# Recognition of a bacterial MmcQ/YjbR protein by a helical minibinder

The target was a bacterial protein of the MmcQ/YjbR DNA-binding family. Its site consisted mainly of loops and strands, with aromatic and aliphatic side chains interspersed among charged ones.

Target sequence: MDAEWLRKLCLSFPGTTEQIQWGYDLLFKVGGKMFAITPLEPAPVCLSFKASPETFAELTERQNIIPAPYLARAQWVGLQTRDALGHDELAELLRESYEMILAKLPKKMQEAIASGRSAGRAGRGGAGRRKKERSLEVAKKLRVGKKRKTRR

Starting binder, 69 residues: QSLPEISAEQFTKKKLAALAELMQDFDRLVKALAEVGPDDSEKEEDLIEQLLMVLYKMDQIIEEIKRNQ

Structure prediction before any mutation:
Amino acid sequence: MDAEWLRKLCLSFPGTTEQIQWGYDLLFKVGGKMFAITPLEPAPVCLSFKASPETFAELTERQNIIPAPYLARAQWVGLQTRDALGHDELAELLRESYEMILAKLPKKMQEAIASGRSAGRAGRGGAGRRKKERSLEVAKKLRVGKKRKTRR
Amino acid sequence: QSLPEISAEQFTKKKLAALAELMQDFDRLVKALAEVGPDDSEKEEDLIEQLLMVLYKMDQIIEEIKRNQ
């Protein structure tokens, strides 16, 4: 998988936003809570996400999949290579991570996300404008990184 | 493939900025954890999980700085 594939998939989940944080880490969030993280620079772990206890135990026995450092107790897995999982399996696992984080949100926020509304009285124009600005920032960083990687 | 031709000084400066961001998030999360009510164990667990992610990323950055020395 690559970062563009991850963005297309994760942003398809209702209420998902993206943000670059902590230097060059791309985070996917629902209700302000992270469900997946991928560094945009070469790193020993290229993608981390949350799993159920049973899925965590199964995945961490596989080649190139480890418990995320510090986060084994919370069932975060880390992929060490971009091909550690096939796209169909990864897509399902990322949706499951999203759903586990969604289920932890306040019920009012869960309902707002299901109906396509923001929770509370936050200005929709302001939130939408911020989301557009973040997406443009991420797209810029992905284009720069892609240019450097693919040039001969 | 190697990183772009940035100096060791520029690399370290970039990583220290990322570390400063993580330290701000750590402080915010600790303060939020101190405000959690005794009956809200789900929020406490969530904040601890976020703190652990911040610690993981801090450790990663410190290792990157050491390797580039």

Initially, the binder's first helix lay against target Trp22 and Tyr24 and formed salt bridges with target Glu41. Its second helix also met Trp22, covered target Met34, Pro69, Tyr70, Leu71 and Trp76, and paired with charges on target Asp25, Lys33 and Lys50. All structures and outcomes described here were predicted by modelling, with no experimental test. Each candidate was compared with the parent sequence, the best design up to that point.

## 1. L3P

The L3P candidate ranked lower than the starting design. Neither leucine nor proline at this binder loop position touched the target consistently, so the contacts did not explain the result. Proline may have restricted the loop's backbone.

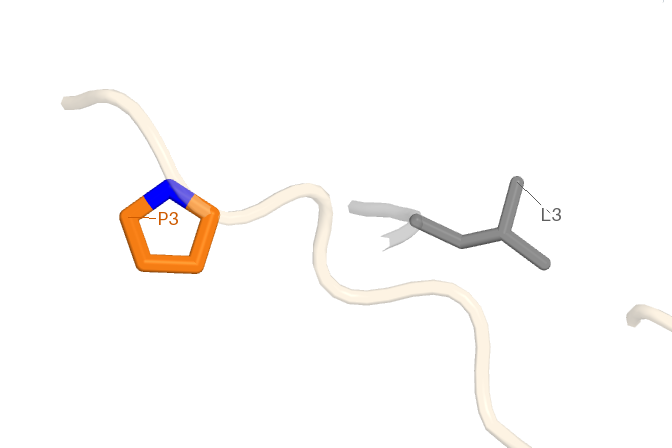
L3P, with the old binder overlaid on the new pose, the old side chain gray and the new orange; target residues, otherwise blue, are too distant to appear. Each close-up shows one of several predicted models, with close polar atoms joined by dashes; the text counts only contacts that most of the models share.

## 2. E49Q + K57I

Predicted affinity fell with E49Q + K57I. In the second helix, binder Glu49 had formed a salt bridge with target Lys50 and a hydrogen bond with Trp76; neutral glutamine kept neither. Binder Ile57 stayed against target Trp22 but lacked lysine's salt bridge to target Asp25. Either edit could have been responsible.

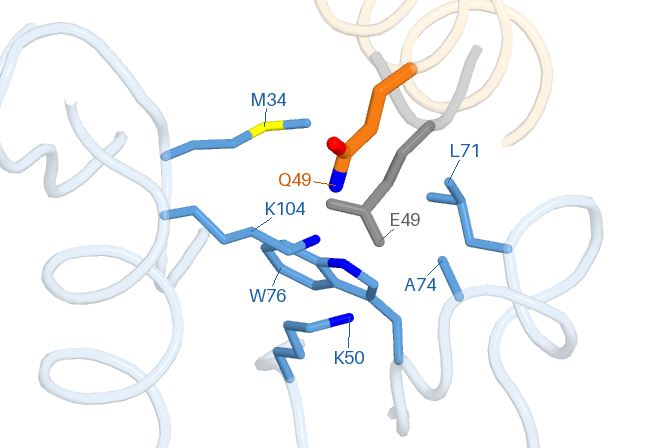
E49Q beside target Met34, Lys50, Leu71, Ala74, Trp76 and Lys104.

## 3. L22M + M53V

L22M + M53V was computed to be strongly unfavorable. Binder Met22 preserved leucine's contact with target Trp22. Binder Val53 still met target Met34, Leu71 and Trp76, but no longer reached Trp22. A short, branched side chain may have underfilled this hydrophobic patch, although the edits were not tested separately.

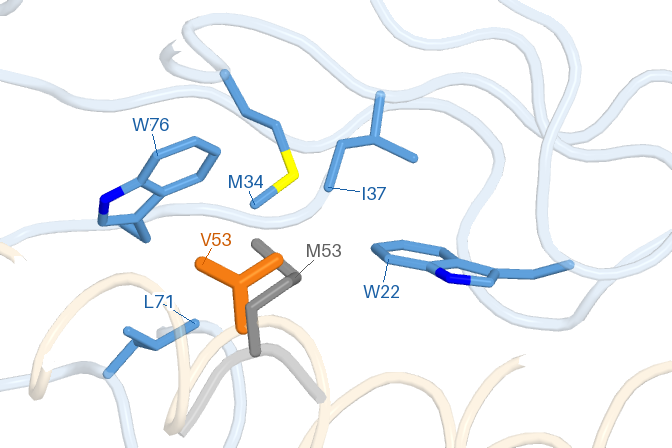
M53V among target Trp22, Met34, Ile37, Leu71 and Trp76.

## 4. I6M

The predicted effect of I6M was negative. Neither side chain engaged the target from this loop position, but binder Glu21 lost its contact with target Gln21 and its hydrogen bond to the Gly23 backbone. Any influence was presumably indirect.

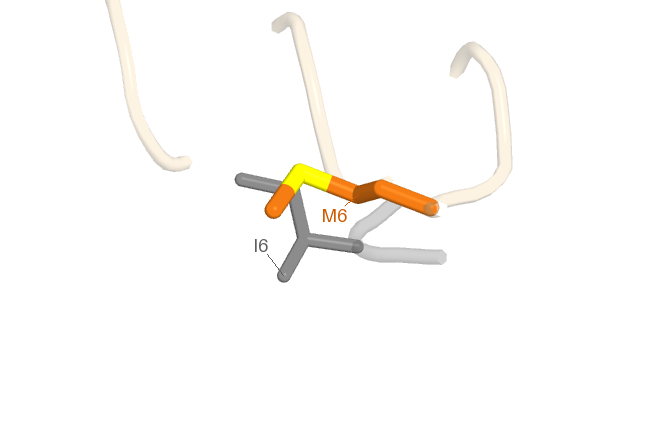
I6M, with no target residue near enough to draw.

## 5. Y56F

With Y56F, predicted affinity rose, and the candidate became the parent sequence. In the second helix, binder Tyr56 had rested on target Pro69 and Tyr70; phenylalanine instead lay among Val45, Ala68, Pro69 and Leu71. Removing the hydroxyl probably let the ring settle into this nonpolar pocket. Nearby, binder Leu52 gained contact with target Tyr70, and binder Met53 with target Ile37.

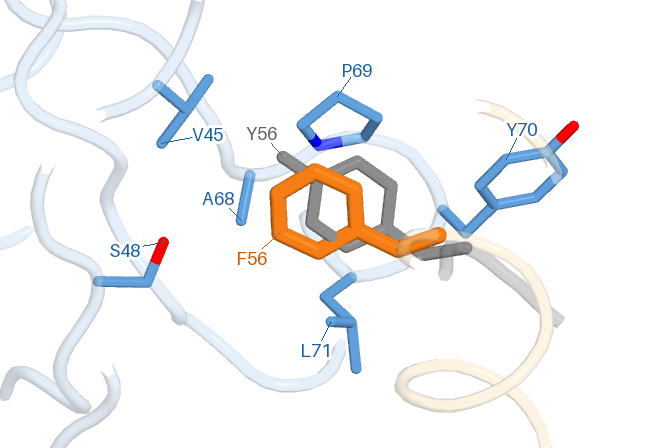
Y56F with target Val45, Ser48, Ala68, Pro69, Tyr70 and Leu71.

## 6. F56Q

Computed binding went down with F56Q. Glutamine touched target Pro69 and hydrogen-bonded to its backbone, but gave up the ring's contacts with Val45, Ala68 and Leu71. The polar bond apparently did not repay the lost hydrophobic packing.

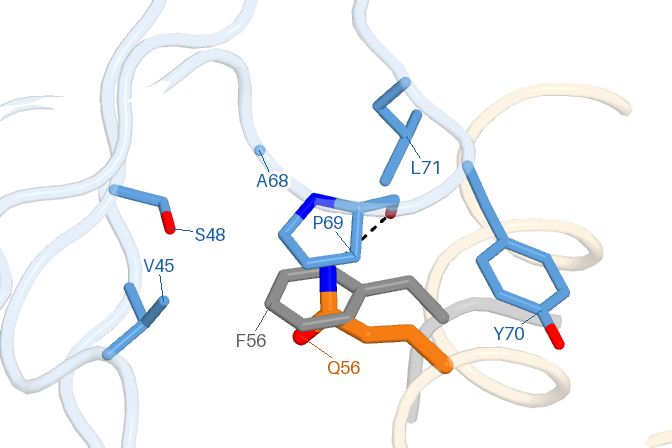
F56Q near target Val45, Ala68, Pro69 and Leu71.

## 7. E49D + L55F

E49D + L55F ranked lower than the parent sequence. Binder Asp49 retained the negative charge but, being a methylene shorter, lost the bonds to target Lys50 and Trp76. Binder Phe55 lay on target Tyr70 as leucine had. Inadequate reach at position 49 was a plausible cause, though a cost from the larger residue at 55 could not be excluded.

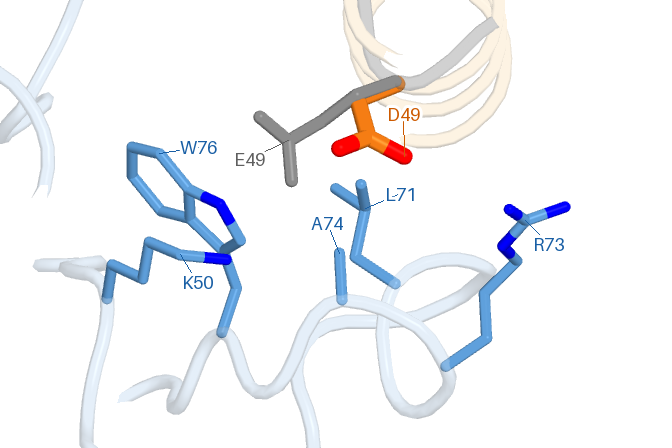
E49D beside target Lys50, Leu71, Arg73, Ala74 and Trp76.

## 8. A20E

A20E left predicted affinity essentially unchanged and was not retained. Neither residue at this first-helix position made lasting contact with the target, so the added charge had no evident partner.

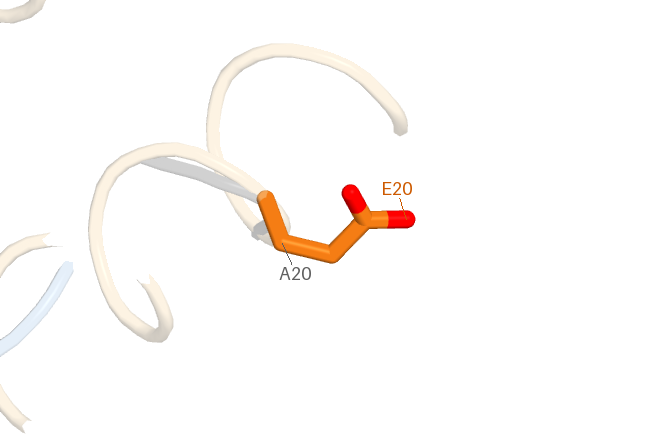
A20E, with no target residue within drawing range.

## 9. A18S + L22F

Predicted affinity fell sharply with A18S + L22F. In the first helix, binder Ala18 had grazed target Trp22 and Gly23, whereas serine made no persistent contact. Binder Phe22 remained against target Trp22. These small changes did not account for so large a drop; crowding by the ring or serine's weaker helix preference may have contributed.

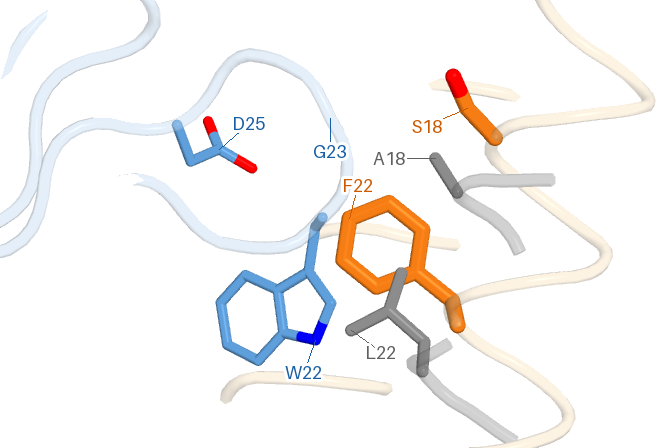
A18S + L22F with target Trp22, Gly23 and Asp25.

## 10. D25L

The predicted effect of D25L was strongly negative. Binder Asp25 had hydrogen-bonded to target Trp22, whereas leucine offered only packing. Binder Glu21 also lost its hydrogen bonds to the target backbone at Trp22 and Gly23. The carboxylate, a natural partner for an indole NH, probably helped align the first helix with this loop.

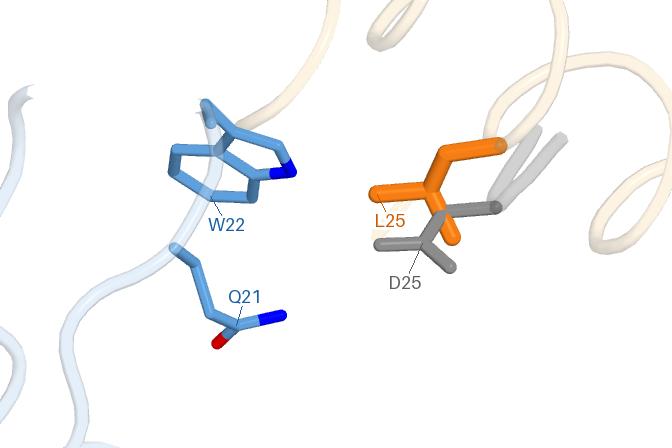
D25L next to target Gln21 and Trp22.

## 11. F11Y

F11Y ranked about level with the parent sequence, which was kept. Neither ring engaged the target steadily from this first-helix position, consistent with the extra hydroxyl making little difference.

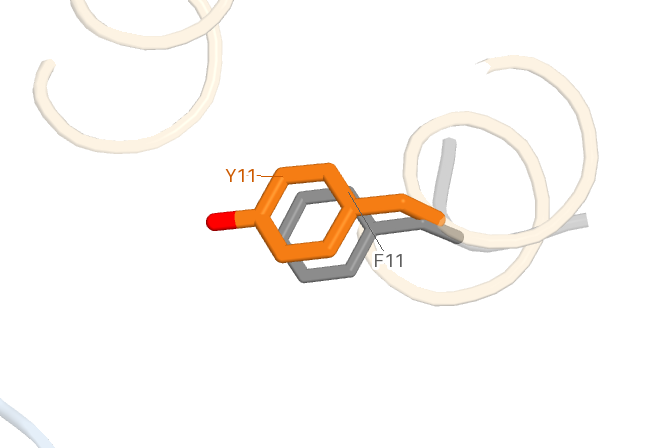
F11Y, with no target residue close enough to show.

## 12. K57V + E64Q

K57V + E64Q was computed to be favorable, and both edits were carried forward. Binder Val57 kept contact with target Trp22 while giving up Ile37 and the salt bridge to target Asp25. Binder Glu64 had only brushed target Pro42 and Ala43; glutamine, whose amide can donate hydrogen bonds, bonded to the Pro42 backbone and rested against Ala43. Binder Gln60 also gained a hydrogen bond to the backbone of target Val45. These bonds may have outweighed the losses, but neither edit could be credited alone.

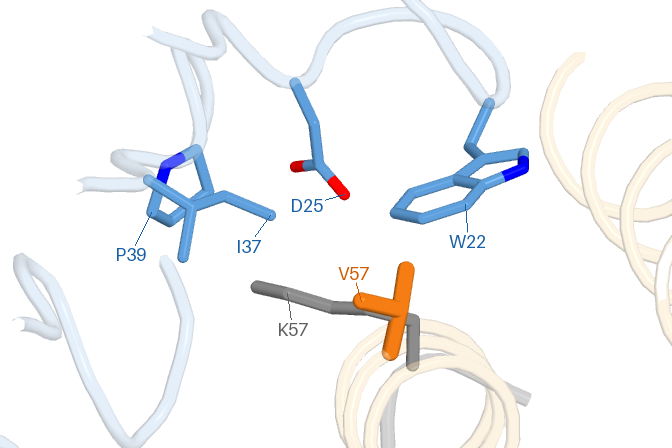
K57V with target Trp22, Asp25, Ile37 and Pro39.

## 13. K15H + F56E

Computed binding went down steeply with K15H + F56E. Binder His15 exchanged lysine's salt bridge to target Glu41 for a hydrogen bond and packing with Tyr24. Binder Glu56 bonded to the backbone of target Tyr70 but lost Val45, Ser48 and Leu71. A charge probably suited the nonpolar pocket poorly, although the lost salt bridge may also have mattered.

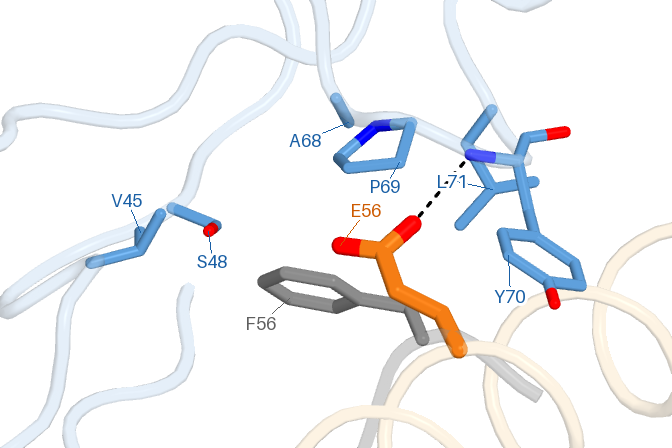
F56E among target Val45, Ser48, Ala68, Pro69, Tyr70 and Leu71.

## 14. D59E + E63R

The predicted effect of D59E + E63R was roughly neutral, and neither edit was kept. The longer binder Glu59 added a hydrogen bond to its existing partner, target Tyr70. Binder Arg63 lay against target Pro44 as glutamate had, suggesting that this contact depended little on charge.

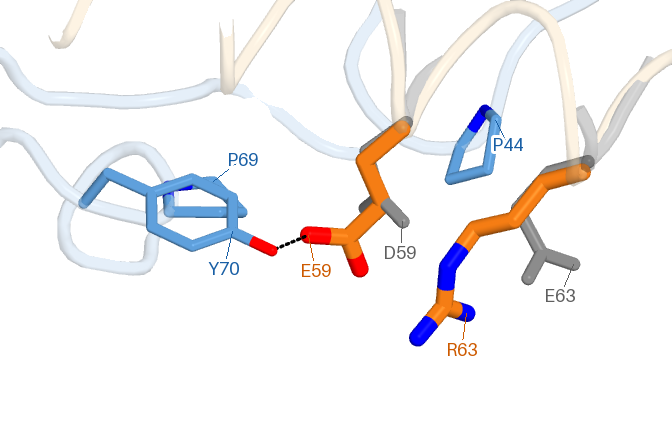
D59E + E63R beside target Pro44, Pro69 and Tyr70.

## 15. D46W + L52Q

Computed binding held about steady with D46W + L52Q, leaving the parent sequence in place. Binder Trp46 replaced a salt bridge to target Lys33 with packing against that lysine. Binder Gln52 maintained leucine's contacts with target Tyr70 and Leu71. Both positions may have been tolerant, or the effects may have cancelled.

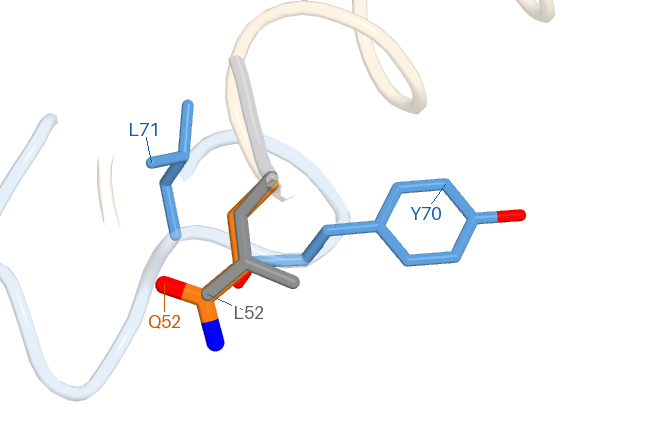
L52Q against target Tyr70 and Leu71.

## 16. F56L

F56L ranked far lower than the parent sequence. Leucine retained target Ala68 and Pro69 but missed Val45, Ser48 and Leu71, and binder Gln60 lost its hydrogen bond to target Val45. Hydrophobicity alone seemed insufficient without the reach and flat shape of the ring.

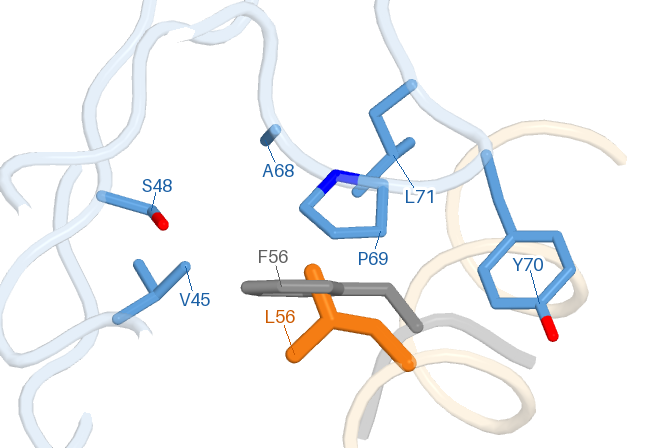
F56L with target Val45, Ser48, Ala68, Pro69 and Leu71.

## 17. L47I

Predicted affinity scarcely moved with L47I, and the edit was dropped. Neither isomer made sustained contact with the target from this second-helix position.

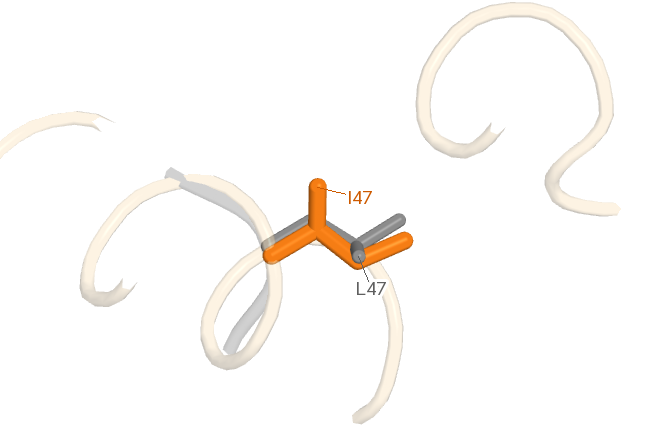
L47I, with no target residue near enough to appear.

## 18. Q1I + K14E

Computed binding went up with Q1I + K14E, and both edits were retained. Binder Gln1 had grazed target Lys147, whereas isoleucine lay against target Arg7. Binder Leu3 gained contacts with target Tyr24, Leu40 and Glu41. Binder Glu14 lost lysine's packing on target Tyr24 and turned a salt bridge with Glu41 into a close approach of like charges. Docking of the amino-terminal loop may have outweighed that repulsion, but which edit promoted it remained unresolved.

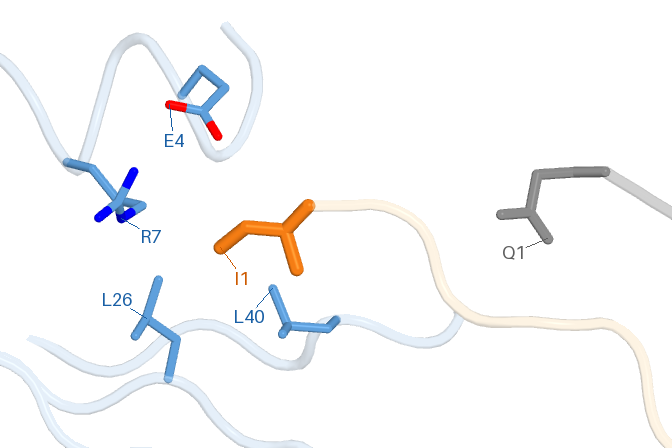
Q1I, with the old binder overlaid on the new pose, near target Glu4, Arg7, Leu26 and Leu40.

## The resulting design and the target's preferences

The best design combined Q1I + K14E + Y56F + K57V + E64Q. It ranked far higher than the start, and its interface was predicted with confidence.

Final sequence: ISLPEISAEQFTKEKLAALAELMQDFDRLVKALAEVGPDDSEKEEDLIEQLLMVLFVMDQIIEQIKRNQ

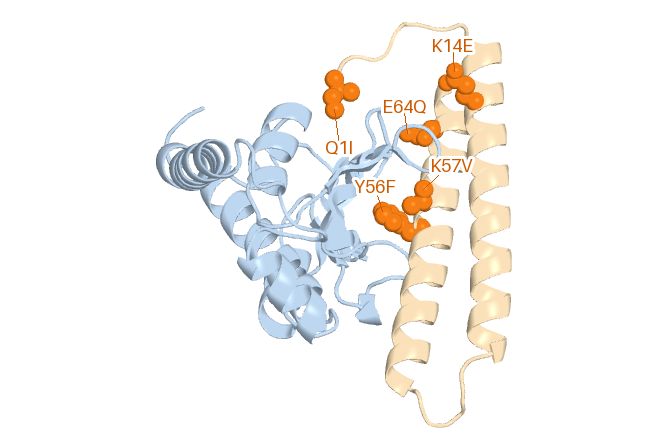
The whole final complex, with the target pale blue, the binder pale orange and side chains that differ from the start as orange spheres.

The predictions most clearly favored phenylalanine at binder position 56, set among target Val45, Pro69 and Leu71, and aspartate at binder position 25, hydrogen-bonded to target Trp22. Paired edits suggested, less directly, keeping binder Leu22 against that tryptophan, the long Met53 between it and target Trp76, and binder Glu49 for its charge and reach toward target Lys50.

At the edges, the models favored binder Val57 together with Gln64, with the amides of binder Gln60 and Gln64 bonding to the target's backbone. They also favored binder Ile1 together with Glu14, with binder Leu3 lying on target Tyr24 and Leu40. Edits at binder positions without steady target contact brought no predicted gain.

The predictions argued against polar or smaller side chains at binder position 56, leucine at 25, proline at 3 and methionine at 6. More tentatively, they disfavored replacing binder Leu22, shortening Met53, and shortening or neutralizing Glu49.